A tyrosine on an early strand of this domain of human Cadherin-23 is the landmark of the site, with three side chains of the starting nanobody gathered around it. The structures and binding effects described here are all computed, and none has been measured.

Target sequence: DQPSYQEAVFEDVPVGTIILTVTATDADSGNFALIEYSLGDGESKFAINPTTGDIYVLSSLDREKKDHYILTALAKDNPGDVASNRRENSVQVVIQVLDVNDCRPQF

Starting nanobody: QVQLVESGGGLVQAGDSLRVSCAGSGFGDNLKWQGWFRQAPGKEREFVASISRGGRIDYADSVRGRFTISRDNAESMMYLQMNSLKPEDTAVYYCAAKILLARVGRFEIFRTYWGQGTQVTVSS

Backbone model:
């Protein structure tokens, strides 16, 4: 299956907050190759900085509307090259949205 | 668990010096960088200074030459020495650290942790 990472954020996280940074290691390049990051499905709530790999909150979260997001971060080696194998150049990030004001059972 | 605790904030006069401190724990060998940010009322949080795992130091232009970041690895402490303070340096100062959480395939995943902040107020 596709490699993945799970993370949680509170719904009151400020817009602009960097929640995670993803970086790719490029074992095939011995020079200072450029890596361009993109986010396949941010749903106008999350975005990624194409240079740094910082995933940040683009707009306010509302747990009552959506309590989780499945994000796919993509890394493109040498941005001028033809697109590579998408499965080897991606990581899935699952974001759970937590309610700051609600005490809930963890069962 | 990563924990960051700031201390040393206070009220000072313009031209004075102040040192703020950050006690950090839970990093293991996973630190990428640590540093200081600040947020004045009604403004966005802004970068102040950072020091990488390997010791590379960067400063915001607005503080270069006045502020000095340092780290004591034996005591798990990071410091910001602030000299020639100005009223525009008034802000809540936050300690931050970027920590490696996981390696997933060819990817490394990092998170930035934040302390609760310490208030620095510079009066004229």
């Amino acid at each position: 299956d596709q490699p993945s990472y799970q993370e949680a954020v509170f719904e009151d996280v400020p817009v602009g907050t960097i929640i995670l940074t993803v970086t790719a290691t490029d074992a095939d390049s011995g020079n200072f190759a450029l890596i361009e990051y993109s986010l396949g499905d941010g749903e106008s709530k999350f975005a990624i900085n194409p240079t740094t790999g910082d995933i940040y909150v683009l707009s306010s979260l509302d747990r009552e509307k959506k309590d989780h997001y499945i994000l796919t971060a993509l890394a493109k080696d040498n941005p001028g090259d033809v697109a590579s194998n998408r499965r080897e150049n991606s990581v899935q990030v699952v974001i759970q949205v937590l309610d700051v004001n609600d005490c809930r059972p963890q069962f | 668990q990563v924990q960051l605790v700031e201390s040393g904030g206070g009220l000072v006069q313009a031209g004075d010096s102040l040192r703020v401190s950050c006690a950090g724990s839970g990093f293991g060998d996973n630190l990428k960088w640590q540093g200081w940010f600040r947020q004045a009322p009604g403004k966005e949080r802004e970068f102040v200074a950072s020091i990488s795992r390997g010791g590379r130091i960067d400063y915001a232009d607005s503080v270069r030459g006045r502020f000095t970041i340092s780290r004591d690895n034996a005591e798990s402490m990071m410091y910001l020495q602030m000299n020639s303070l100005k009223p525009e340096d008034t802000a809540v100062y936050y300690c931050a650290a970027k920590i490696l959480l996981a390696r997933v395939g060819r990817f490394e995943i990092f998170r930035t942790y934040w302390g609760q902040g310490t208030q620095v107020t510079v009066s004229s």

Numbering runs sequentially along each chain, not by an antibody scheme. The nanobody engages through its CDR3 loop, whose R106, E108 and F110 pair backbone to backbone with target T25, T23 and T21, like an added strand. Each variant mutates the working design, meaning the best binder so far, and is compared with it.

## Variant 1: four CDR3 positions

In L101→E/A102→I/V104→Q/R111→Y, the outgoing L101 and A102 rest on target Y5, V104 touches target P3 and V91, and R111 forms a salt bridge with target E7. Predicted affinity is far lower, and no reliable binding geometry emerges. Lost hydrophobic contact and charge pairing are plausible causes, but no single mutation can be blamed.

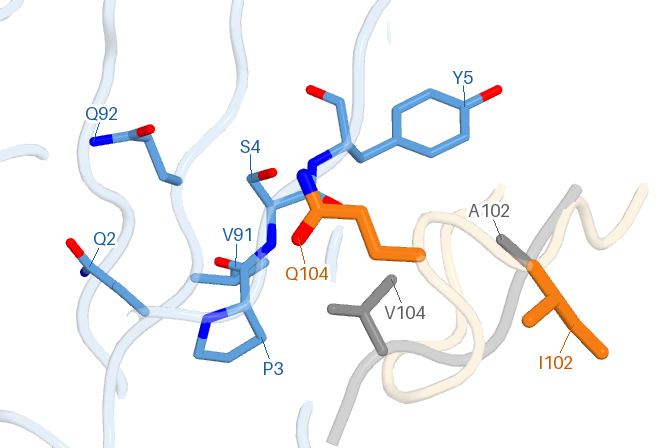
V104→Q and A102→I are overlaid on the earlier pose near target P3, Y5 and V91, with old side chains gray, new ones orange and target residues blue. Each close-up shows one of several predicted models, with close polar atoms joined by dashes; some don't hold up in repeat predictions, and the text doesn't count them.

## Variant 2: position 112

T112→W replaces a threonine with no lasting target contact. The variant outperforms the start in silico and becomes the working design. The tryptophan lies against target I18, I19 and L20, pairs with the I19 backbone and hydrogen-bonds to T21, while binder W114 reaches target T17. The large ring probably covers hydrophobic surface and helps extend the strand pairing.

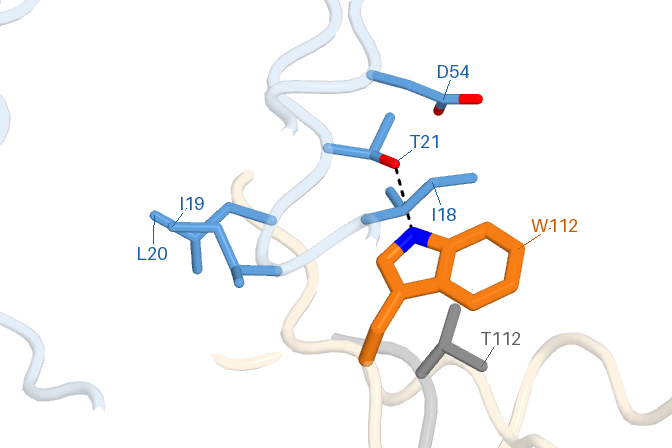
T112→W is shown beside target I18, I19, L20 and T21.

## Variant 3: position 101

L101→F puts an aromatic ring where leucine meets target Y5. Predicted affinity is essentially unchanged, so leucine stays. Phenylalanine touches the same tyrosine, and its extra bulk apparently adds little.

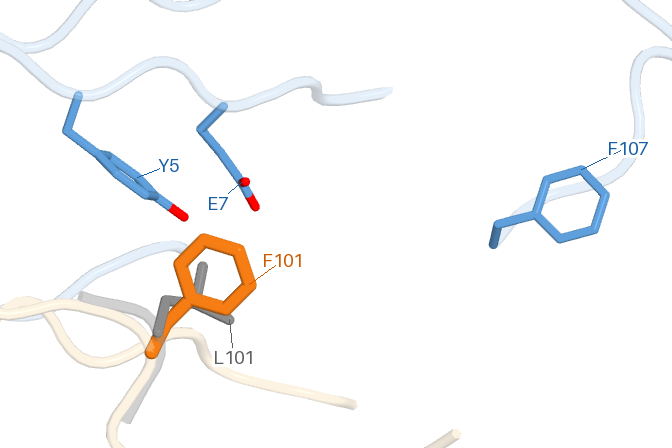
L101→F appears with the target's Y5, E7 and F107.

## Variant 4: position 113

Y113→F removes the hydroxyl from a residue that has no persistent contact with the target. This variant underperforms in silico and is dropped. Phenylalanine makes no stable contact either, so the interface does not explain the loss.

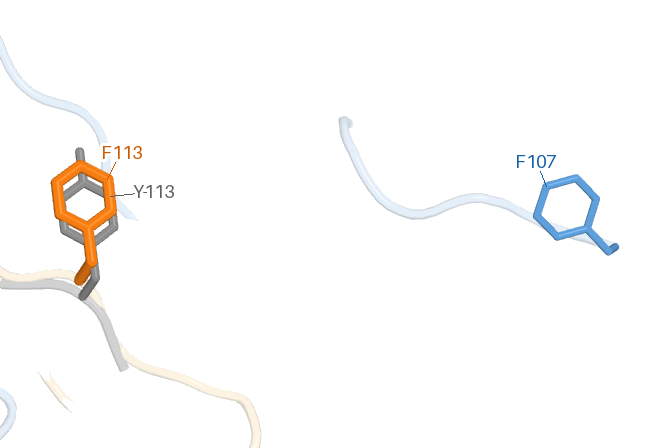
Y113→F is drawn with the target's F107.

## Variant 5: position 101

L101→V shortens the side chain resting on target Y5. Predicted affinity is higher, and valine joins the working design. It keeps the Y5 contact, while binder V104 gains target S4 and binder F107 loses target V22. Since phenylalanine brings no benefit here, a compact, β-branched residue may seat the loop better.

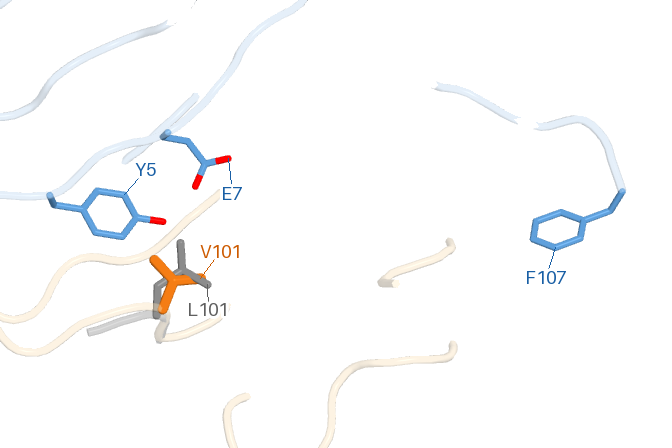
L101→V is shown near the target's Y5, E7 and F107.

## Variant 6: four CDR3 positions

V104→I/R106→Y/I109→D/R111→Q replaces the arginines that form salt bridges with target D77 and E7. It also alters V104, on target P3, S4 and V91, and I109, on target Y5 and V22. The variant underperforms severely in silico and cannot be placed with confidence. An aspartate in the nonpolar setting of position 109 could be costly, though the four effects cannot be separated.

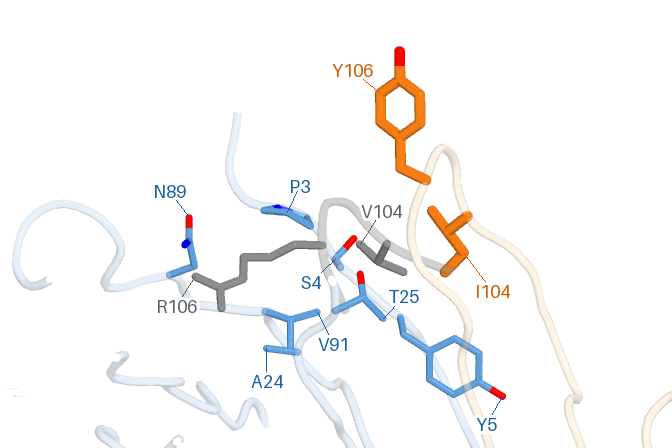
R106→Y and V104→I are overlaid on the earlier pose near target P3, T25, N89 and V91.

## Variant 7: position 107

F107→N changes the binder phenylalanine nestled among target A24, A75, N89, S90 and V91. Predicted affinity falls sharply, and no dependable pose remains. A small polar amide probably cannot fill this largely nonpolar pocket or repay the cost of shedding its water.

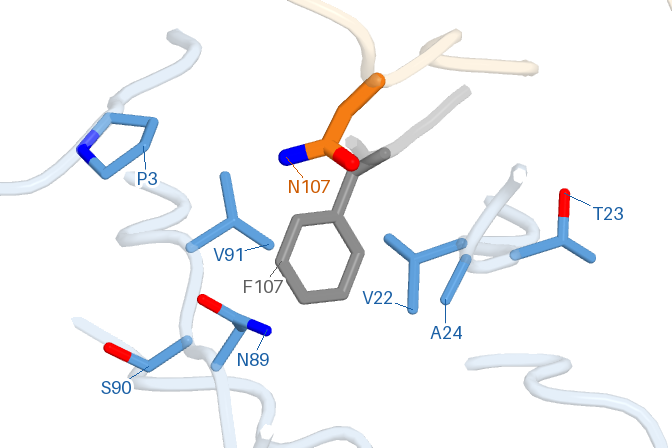
F107→N is overlaid on the earlier pose among target A24, N89, S90 and V91.

## Variant 8: position 107

F107→Y adds a hydroxyl to the ring in that same pocket. The variant ties with the working design in silico, and phenylalanine stays. Tyrosine keeps the packing and hydrogen-bonds to the backbone of target A75, N89 and S90. Those bonds may only compensate for the ones the hydroxyl gives up with water.

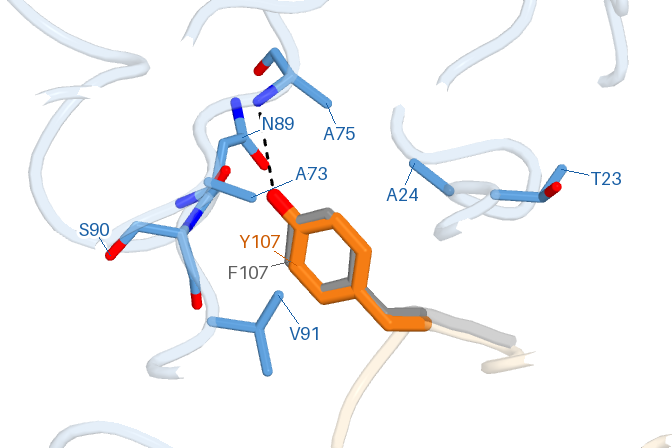
F107→Y sits among target A24, A75, N89 and S90.

## Variant 9: positions 106 to 109

R106→H/F107→L/E108→P/I109→L rewrites the stretch that pairs with target T25 and T23, bridges to D77, fills the pocket and touches Y5 and V22. Predicted affinity is much lower, with no trustworthy model of the complex. Proline lacks the backbone NH used in strand pairing, which makes it a suspect, but it is not tested alone.

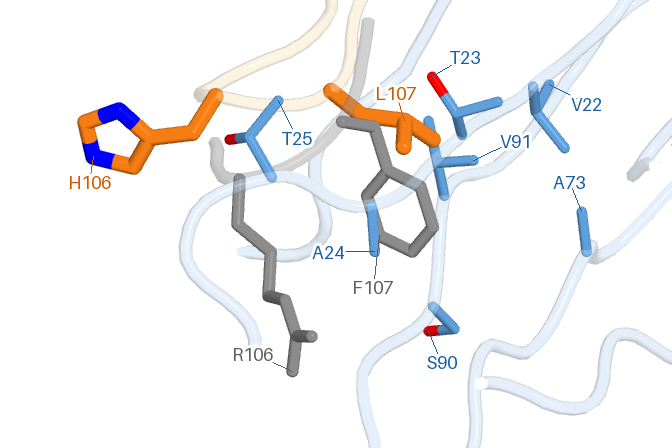
F107→L and R106→H are overlaid on the earlier pose by target T23, A24, T25 and V91.

## Variant 10: position 112

W112→L exchanges the ring covering target I18, I19 and L20 for a smaller hydrophobic group. The variant underperforms by a wide margin in silico. Leucine holds no stable contact, and the hydrogen bonds from this position to target I19 and T21 vanish. Because threonine also fails to engage, tryptophan's broad ring seems to matter beyond simple hydrophobicity.

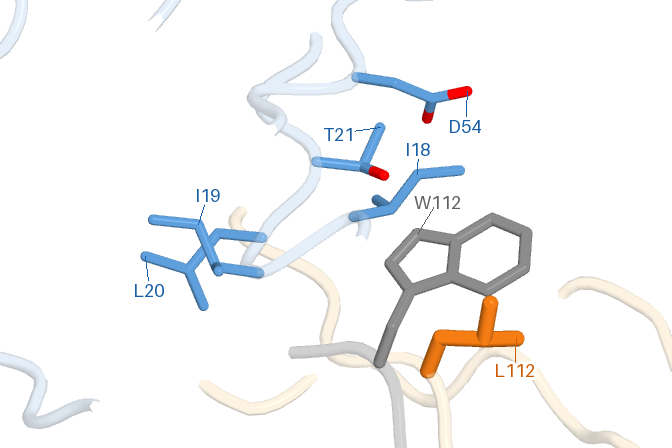
W112→L is drawn beside target I18, I19, L20 and T21.

## Variant 11: position 102

A102→V enlarges another residue that leans on target Y5. Predicted affinity holds level, and alanine is retained. Valine reaches only the same tyrosine, suggesting room for extra methyl groups but little use for them.

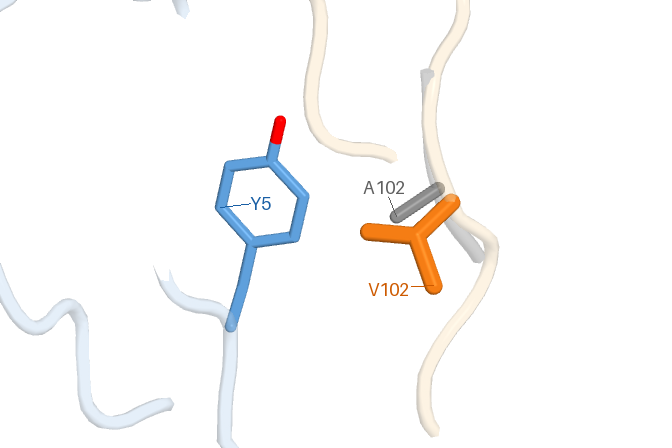
A102→V appears next to target Y5.

## Variant 12: position 106

R106→T removes an arginine that bridges to target D77, lies against N89 and hydrogen-bonds with T25. In silico the variant performs about equally, and arginine stays. Threonine loses the salt bridge but preserves the backbone bonds to T25, while binder I109 gains target V91. The backbone may matter more here than the charge.

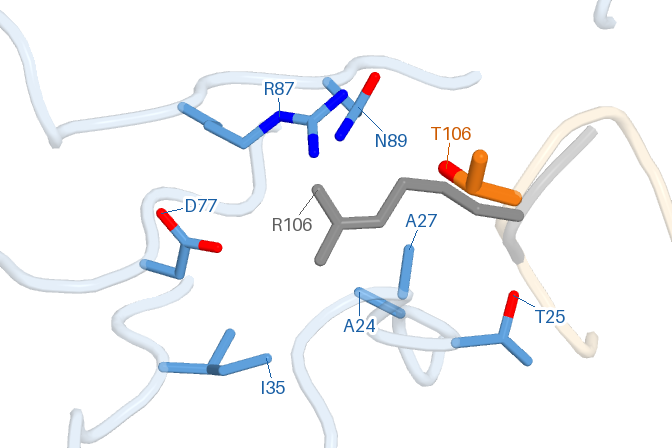
R106→T is shown with target T25, D77, R87 and N89.

## Variant 13: position 107

F107→L, now on its own, removes the aromatic ring from the pocket around target A24 and V91. Predicted affinity is comparable, and the mutation is not kept. Leucine gives up target A75 but reaches V22, so aromaticity appears dispensable. This mutation alone therefore does not account for variant 9.

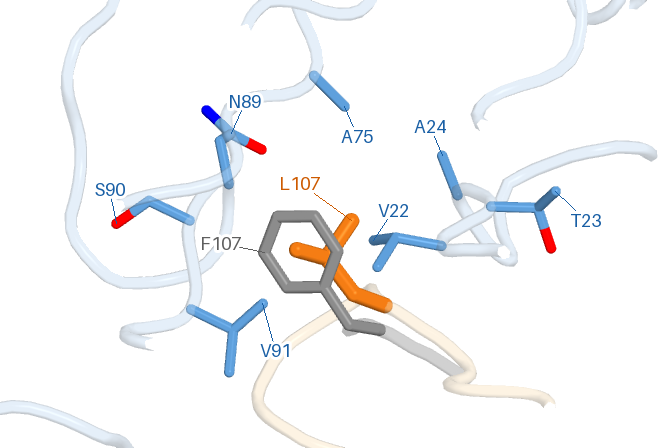
F107→L lies among target V22, A24, A75 and V91.

## Variant 14: position 107

F107→M offers a flexible side chain to the pocket that phenylalanine occupies. The variant roughly matches the working design in silico, without replacing it. Methionine retains the ring's partners and adds target V22, although binder R106 loses its bridge to target D77. The pocket seems to accept hydrophobic bulk in several shapes.

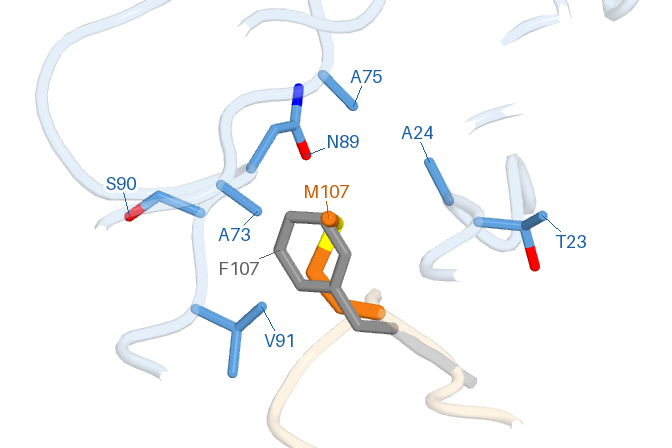
F107→M is drawn among target A24, A75, N89 and V91.

## Variant 15: all three CDRs

In W33→S/D58→T/V104→T/E108→L, the outgoing W33 of CDR1 and D58 of CDR2 have no lasting target contact. V104 touches target P3, S4 and V91, while E108 pairs with target T23 and rests on T25. Predicted affinity is higher, and all four mutations enter the working design. T104 keeps only P3, L108 keeps only the T23 backbone bond, and S33 and T58 remain unengaged. These contacts do not explain the gain.

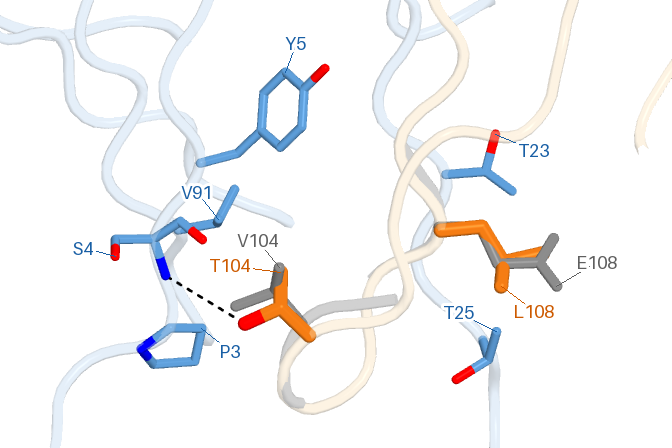
V104→T and E108→L are shown with target P3, S4, T23, T25 and V91.

## Variant 16: position 104

T104→V restores valine where threonine touches target P3. Predicted affinity stays about the same, so threonine remains. Valine recovers target S4 and V91 to no evident benefit, suggesting that the previous gain comes from one or more of the other three mutations.

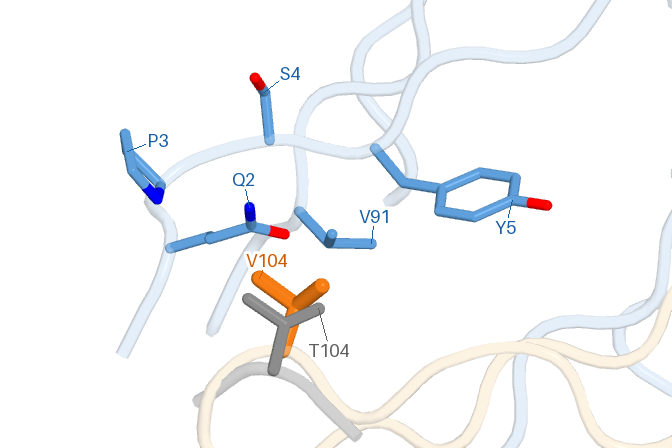
T104→V appears beside target P3, S4 and V91.

## Variant 17: position 106

R106→L replaces the arginine that contacts target T25, D77 and N89 but also lies near the positive charge of target R87. The result is a draw in silico, and arginine is kept. Leucine preserves the T25 backbone bonds, and binder I109 gains target V91. As with threonine, backbone pairing appears sufficient at this position.

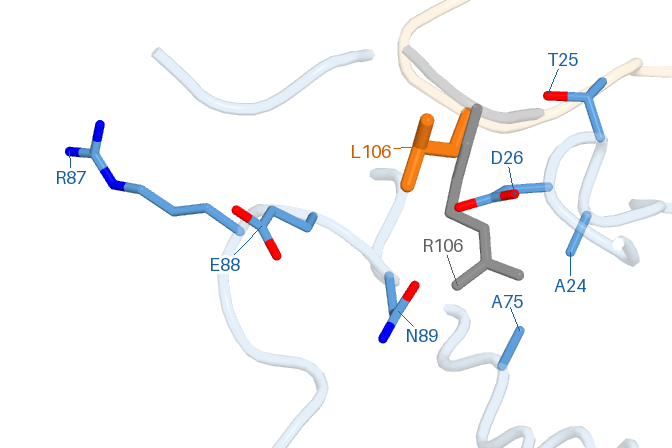
R106→L is drawn with target T25, R87 and N89.

## The resulting design

The best design overall is variant 15, which carries W33→S/D58→T/L101→V/V104→T/E108→L/T112→W. Its predicted affinity is far higher than that of the start, and its interface is modelled with confidence.

Final sequence: QVQLVESGGGLVQAGDSLRVSCAGSGFGDNLKSQGWFRQAPGKEREFVASISRGGRITYADSVRGRFTISRDNAESMMYLQMNSLKPEDTAVYYCAAKILVARTGRFLIFRWYWGQGTQVTVSS

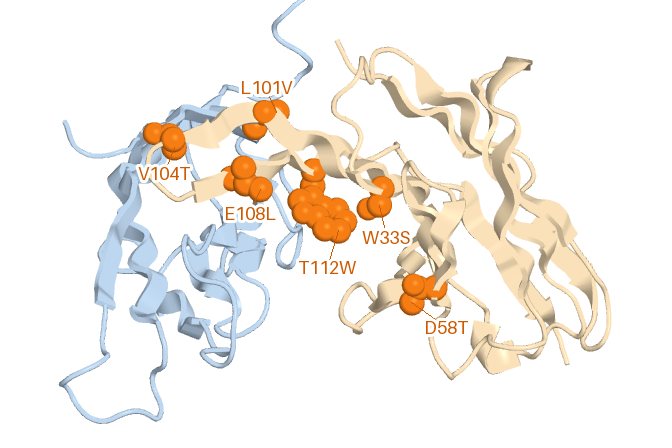
The whole final complex shows the target in pale blue and the binder in pale orange, with side chains that differ from the start as orange spheres.

## What this target wants

The predictions favor a CDR3 that pairs its backbone along target I19 to T25, using binder positions 106, 108, 110 and 112. Two binder side chains appear to anchor this strand. Position 112 does best with tryptophan, spread over target I18, I19 and L20. Position 107 needs a sizeable, mostly nonpolar group in the pocket by target A24 and V91, where F, Y, L and M serve about equally.

Around target Y5, the models prefer compact valine at binder position 101 and accept alanine or valine at 102. Binder position 104 takes valine or threonine, and 106 can do without its charge. Binder I109, on target Y5 and V22, and binder R111, bridged to target E7, are prudent to keep, although neither is tested alone.

The predictions argue against a small polar residue at binder position 107, a smaller side chain at 112 and loss of the Y113 hydroxyl. More tentatively, since the evidence comes from combined mutations, they also discourage proline within the paired strand and acidic side chains against target Y5.